Tuning a nanobody against a bacterial ribosomal subunit interface protein

The surface covered by this nanobody lay at the N-terminal end of its target, a bacterial ribosomal subunit interface protein. It comprised the first β-strand, the loop after it and the beginning of the following helix.

Target sequence: MIIQFNTGDVTFFEEDQQYFEKRLQGITKYLGKHAGDEDSVRIEVKLSKDKHHSGDKFHGKLYMTSPHGGKFMAEADNEDIKGLADKLKKSLREQVIKFNETH

Starting nanobody: QVQLQESGGGLVQPGGSLRLSCAASGFTFSTYAMSWVRQAPGEGREWVSGISSGGGVTDYADSVKGRFTIARDNVKNTLYLLMDSLKSDDTAVYYCAKGSGRYIVKGTGSYDSWGQGTQVTVSS

This is the structural model for those sequences.
Amino acid sequence: MIIQFNTGDVTFFEEDQQYFEKRLQGITKYLGKHAGDEDSVRIEVKLSKDKHHSGDKFHGKLYMTSPHGGKFMAEADNEDIKGLADKLKKSLREQVIKFNETH
Amino acid sequence: QVQLQESGGGLVQPGGSLRLSCAASGFTFSTYAMSWVRQAPGEGREWVSGISSGGGVTDYADSVKGRFTIARDNVKNTLYLLMDSLKSDDTAVYYCAKGSGRYIVKGTGSYDSWGQGTQVTVSS
């Protein structure tokens, strides 16, 4: 699994980055046969600040590609980076499970 | 203490080439992704290129893609930027930046350690 972060001017320090990596690495078990080898699953995470929202500070987009045509996108808002990672992983997991049911 | 020292800048004509180096110490260099960031006079910082901790993944800003090559030597704890086909728009101070983990982070807000920078001037 290869992960790339695109954060612009968002502060994304080591603890948050490590949390994101840990949460996303578990996705390979839901991909099953579609996981391939270490380099076959690619994830891009785009972070931005939510422009004008009283409750949410961060917006995140996640794009994942996997072997055999798997393409997945998740999007969420949260007040902190760790909660954002949790929401993105949950959405991604739901999509991967559905992908496996049809492929 | 994390220390990063850039070198290899200078004055060069358009179409010329330079090789930047960044000597790293005070941390386990091989476990962190690294980036080059530049700042032109009167402008904000621009992410230029990044490389994963093992060196297996590289990426570039669109403005330098095909002209610049990032590399690292994890034995010598040195980061490199090979710059070809230089343009006047490449004139800037170039900084070596330490990532917070093993993966590339495209941005300027996530680095906690920077070098002093090396000046690159491209003039006709």

All structures and outcomes here were computed rather than measured, with binding judged by how a structure prediction model rated each variant's interface. Residues are numbered sequentially along each chain, without an antibody numbering scheme. Each variant was made from, and compared with, the best design so far, called the incumbent.

1. Y32A removed the ring from a CDR1 tyrosine that only grazed target E14. Predicted binding was weaker, and the starting design stayed. The variant could not be placed on the target with confidence. So light a contact hardly explains the loss, though the ring may also have supported the neighbouring binder loops.

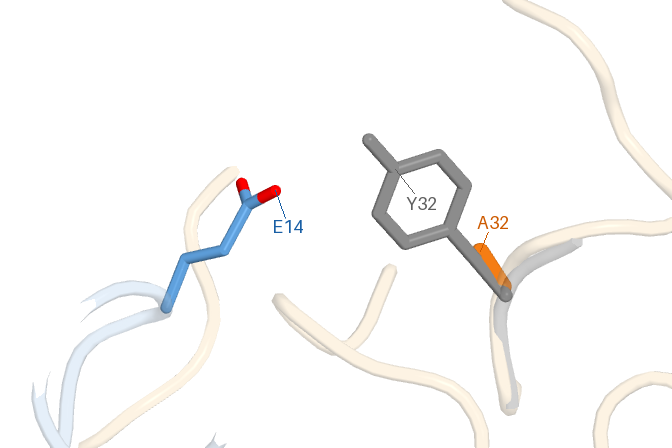
Y32A laid onto the incumbent's pose, with the old side chain in gray, the new one in orange and target E14 in blue. The close-ups each come from a single predicted structure, whose polar contacts are dashed; the discussion ignores those that don't recur across predictions.

2. I104V shortened a CDR3 residue whose backbone was hydrogen bonded to that of target F5. This variant was predicted to bind more weakly and was dropped. No reliable pose emerged. Valine can make the same backbone bond, so the extra carbon of isoleucine may have mattered for holding the loop in shape.

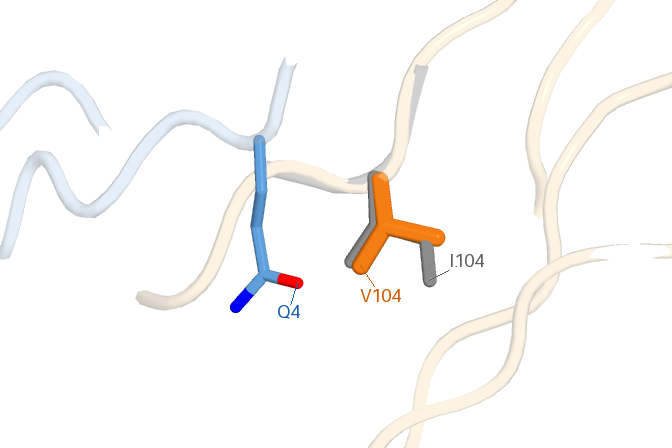
I104V superimposed on the incumbent's pose, beside target Q4.

3. G107T put a branched, polar side chain on a CDR3 glycine that brushed target T7 and G8. Predicted binding was about the same, and the change was not kept. In a shifted pose, the threonine lay against target F5 and Q17 and hydrogen bonded to the latter. Among other rearrangements, binder D59 traded its bond to target Q4 for a salt bridge with R42, and binder Y103 lost its packing against F5. Gains and losses seem to have cancelled.

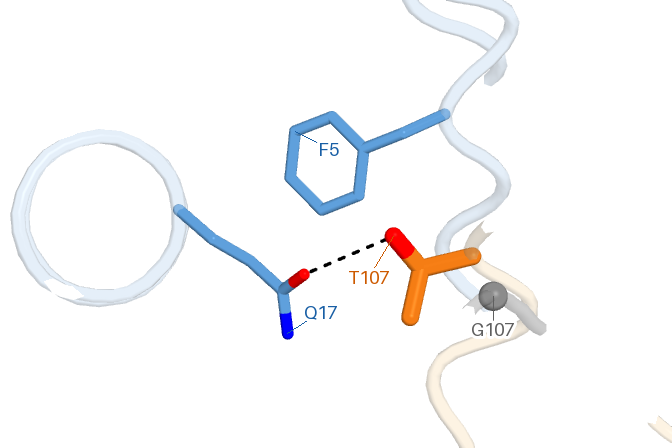
G107T with target F5 and Q17, the old binder laid onto the new pose.

4. V57I enlarged a CDR2 valine that rested against target I2. The result was weaker predicted binding, so valine stayed. With no dependable model of the complex, the cause is uncertain, but this hydrophobic contact may have had no room for another carbon.

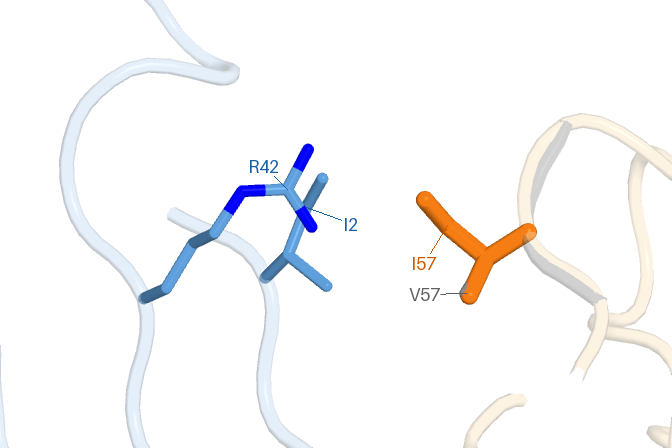
V57I overlaid on the incumbent's pose, with target I2 and R42.

5. G109Q added a long polar side chain where CDR3 skimmed the target loop from G8 to F12. The variant was predicted to bind more weakly and was set aside. Its position on the target was uncertain. Glycine plausibly let the two loops approach closely, or allowed a backbone bend that glutamine disfavors.

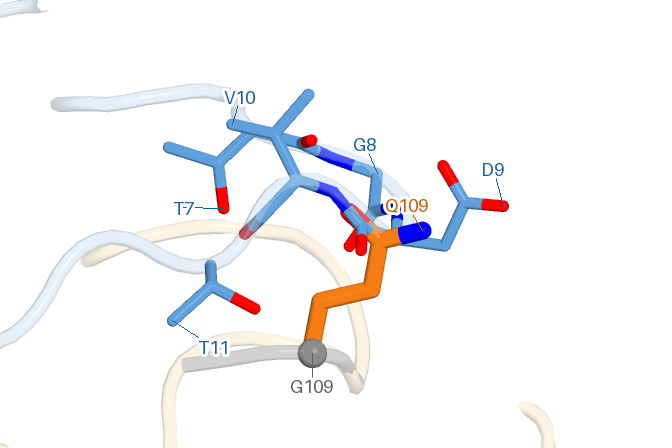
G109Q placed in the incumbent's pose, alongside target residues T7 to T11.

6. R102G stripped the side chain from a CDR3 arginine in light contact with target Q17, E21 and Q25. Predicted binding weakened, leaving the starting design in place. The model settled on no clear pose. The positive charge may have complemented target E21, and glycine may also have left the loop too flexible.

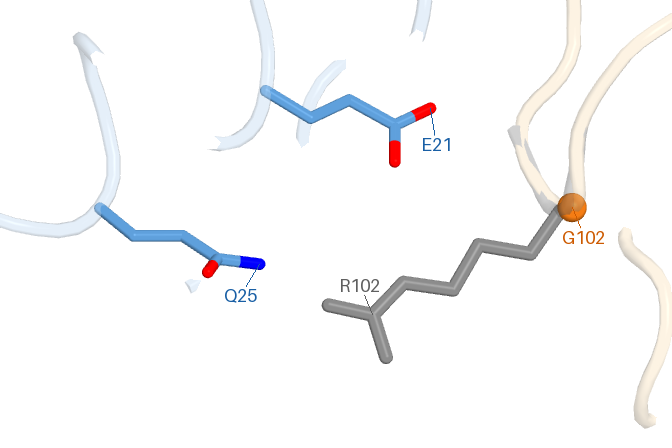
R102G laid onto the incumbent's pose, near target E21 and Q25.

7. S100G removed a small CDR3 side chain that sat against target F13 and E14. This variant was predicted to bind far more tightly and became the incumbent. The glycine backbone hydrogen bonded to target Q17 and Q18. Target E14 gained a salt bridge with binder K98, plus packing and a hydrogen bond from binder Y32. In exchange, binder Y103 lost its packing on target F5, and binder K106 its backbone bond to G8. The serine had probably acted as a spacer, and without it the binder could settle against the helix.

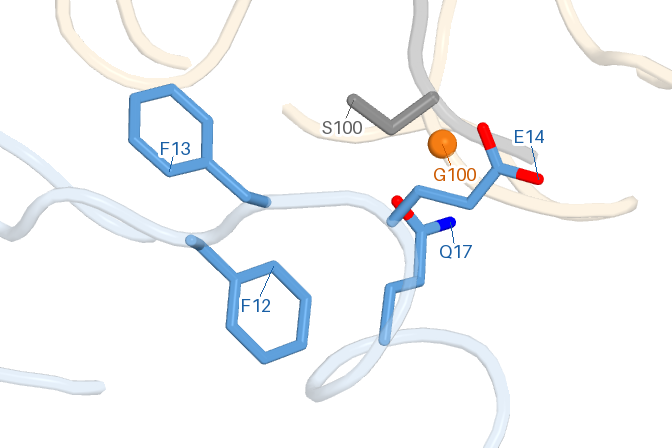
S100G with target F12, F13, E14 and Q17.

8. D112L, made on the new S100G background, replaced a CDR3 aspartate that leaned on target F13. Predicted binding was essentially unchanged, and aspartate was retained. Leucine lay against the same ring. A hydrophobic side chain looks like the better partner for phenylalanine, but it found no additional contact here.

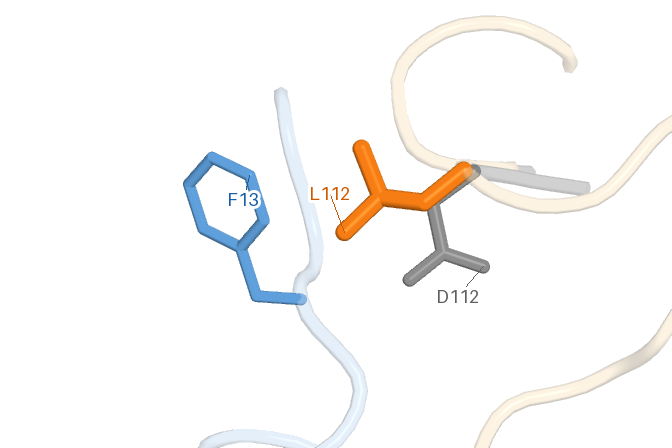
D112L next to target F13.

9. G101R introduced a large cationic side chain at a CDR3 glycine whose backbone bonded to target Q17. Predicted binding was far weaker, and the change was discarded. The arginine kept that bond and lay against target E14. Despite some gains along the target's strand and loop, binder G100 lost its backbone bonds to Q17 and Q18, and binder R102 lost its own to E21. The added bulk probably pried this stretch away from the helix.

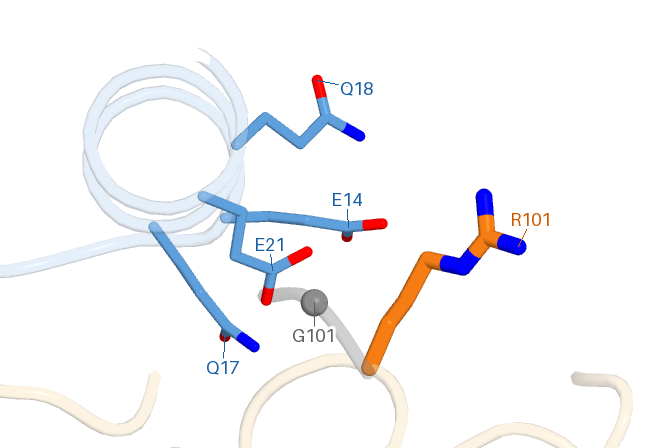
G101R with target E14, Q17, Q18 and E21.

10. K106N changed a CDR3 lysine that lay against target N6 and paired its backbone with those of F5 and T7. The variant was predicted to bind more weakly, so lysine remained. Asparagine added a hydrogen bond to N6, and binder S110 gained one to the backbone of target F12, but the pairing with T7 disappeared. That backbone pairing appears to have been worth more than the new side-chain bonds.

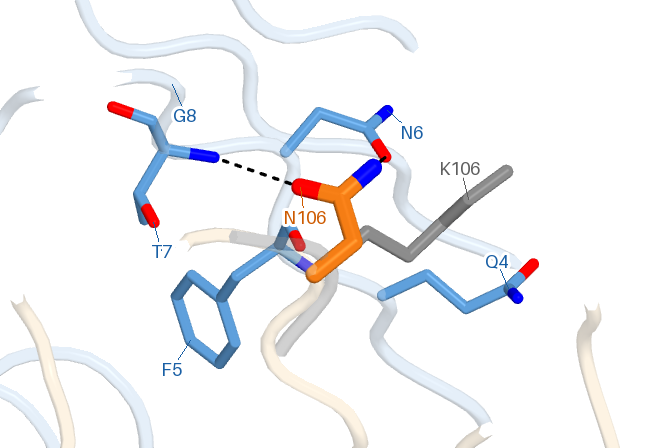
K106N alongside target residues Q4 to G8.

11. D59Y put an aromatic ring in place of a CDR2 aspartate that hydrogen bonded to target Q4. It made little difference to predicted binding and was not adopted. The tyrosine rested against Q4 instead, suggesting that packing could stand in for the polar contact at this edge of the interface.

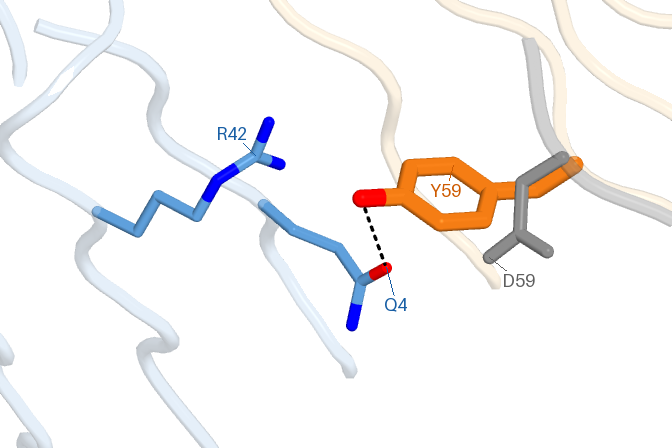
D59Y with target Q4 and R42.

12. R102Y replaced the CDR3 arginine whose backbone, in the incumbent, bonded to target E21. Predicted binding became much weaker, and arginine stayed. There was no trustworthy pose to inspect. Since neither glycine nor a bulky ring substituted for it, arginine's charge or flexible reach probably mattered, although its backbone contact alone does not show why.

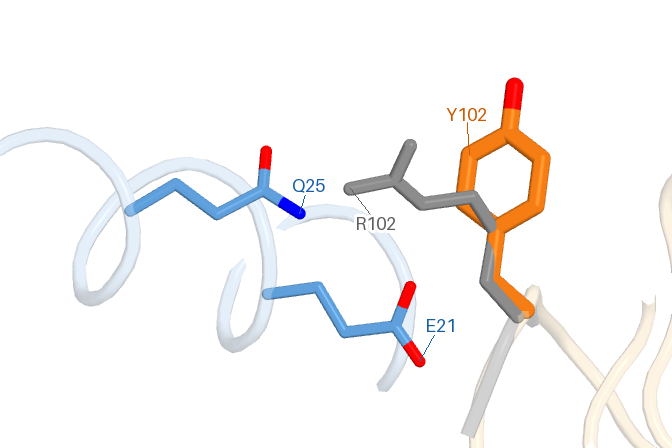
R102Y superimposed on the incumbent's pose, with target E21 and Q25.

13. Y103T shrank a CDR3 tyrosine that nestled against target I2, I3 and E21. It also hydrogen bonded to target Q25 and the M1 backbone, while its own backbone bonded to Q17 and E21. The variant was predicted to bind far more weakly and was rejected. It could not be positioned reliably. Threonine was presumably too short to bridge the strand and helix as the ring and its hydroxyl had.

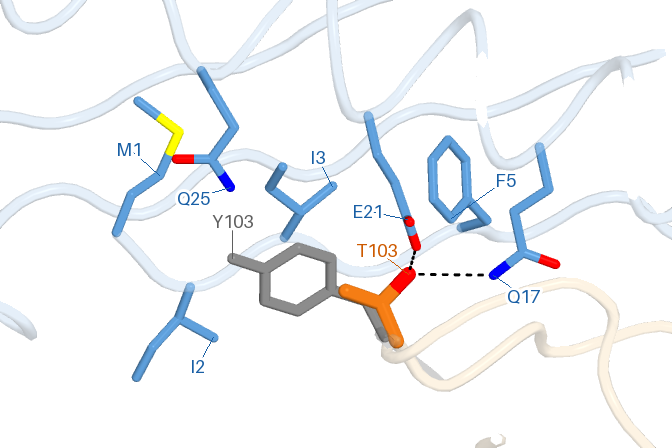
Y103T among target M1, I2, I3, F5, Q17, E21 and Q25.

14. K98H altered the lysine at the base of CDR3 that formed a salt bridge with target E14. Much weaker predicted binding followed, and the incumbent stood. No convincing complex was obtained. Histidine is shorter and mostly uncharged at neutral pH, so loss of the salt bridge is the likely cause.

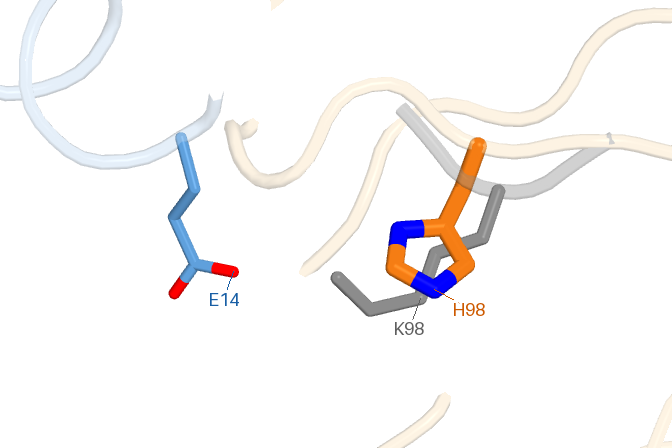
K98H overlaid on the incumbent's pose, beside target E14.

15. S110Y enlarged a CDR3 serine that hydrogen bonded to target T7 and touched F12. Predicted binding held about level, and the change was not carried forward. Tyrosine kept the contact with F12 but gave up the bond to T7. Either that bond contributed little or the larger ring made up for it.

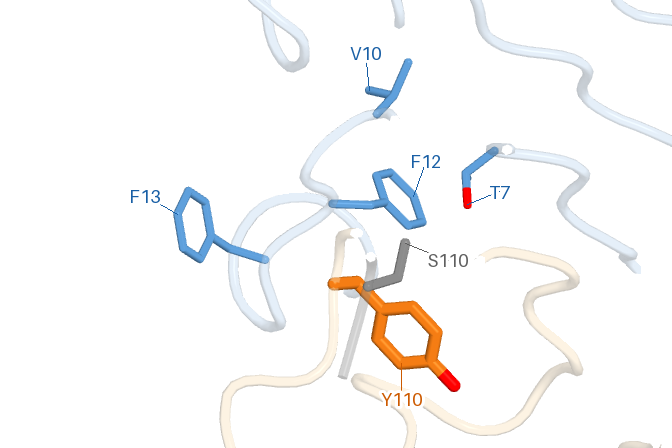
S110Y with target T7, V10, F12 and F13.

16. S110D placed a carboxylate at the same serine, with its bond to target T7 and contact with F12. This variant was predicted to bind more tightly and became the incumbent. Aspartate lay against target T11 and F13 and bonded to T11 through its backbone. Binder Y103 regained its packing on target F5, while binder T108 and D112 gained hydrogen bonds to the backbones of target G8 and E14, respectively. The aspartate formed no salt bridge with the target, so the benefit probably came from a better seating of the loop.

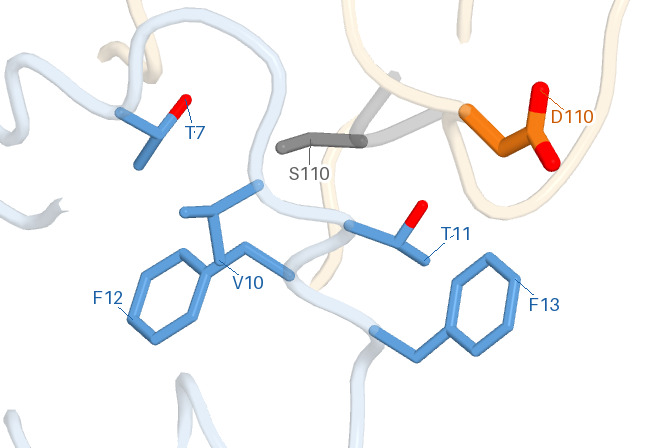
S110D with target T7, V10, T11, F12 and F13.

The best design overall was S100G/S110D, which had a confidently modelled interface and was predicted to bind far more tightly than the starting nanobody.

Final sequence: QVQLQESGGGLVQPGGSLRLSCAASGFTFSTYAMSWVRQAPGEGREWVSGISSGGGVTDYADSVKGRFTIARDNVKNTLYLLMDSLKSDDTAVYYCAKGGGRYIVKGTGDYDSWGQGTQVTVSS

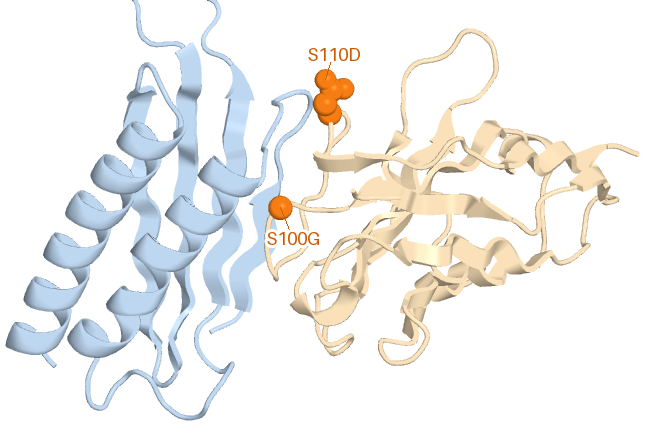
The whole final complex, with the target in pale blue, the binder in pale orange and the S100G/S110D changes as orange spheres.

The predictions favored a binder whose CDR3 backbone lay close along the target. Binder I104 and K106 paired with the backbone of target F5 and T7, and binder T108 and G109 continued that pairing at G8. Binder residues 100 to 103 offered their backbone to the helix side chains Q17, Q18 and E21. Glycine was preferred at binder positions 100, 101 and 109, probably because these close approaches left little room.

The favored binder side chains were a tyrosine at 103 to span strand and helix, a lysine at 98 and a tyrosine at 32 to engage target E14, an arginine at 102 near target E21, and an aspartate at 110 against the target loop. Binder positions 59, 107 and 112 tolerated the replacements tried without benefiting from them. The predictions argued against adding bulk where CDR3 met the helix, removing the positive charge at 98 or 102, and trading backbone pairing for a side-chain bond at 106. They also favored keeping valine at 57 and isoleucine at 104, where a difference of a single carbon was enough to weaken predicted binding.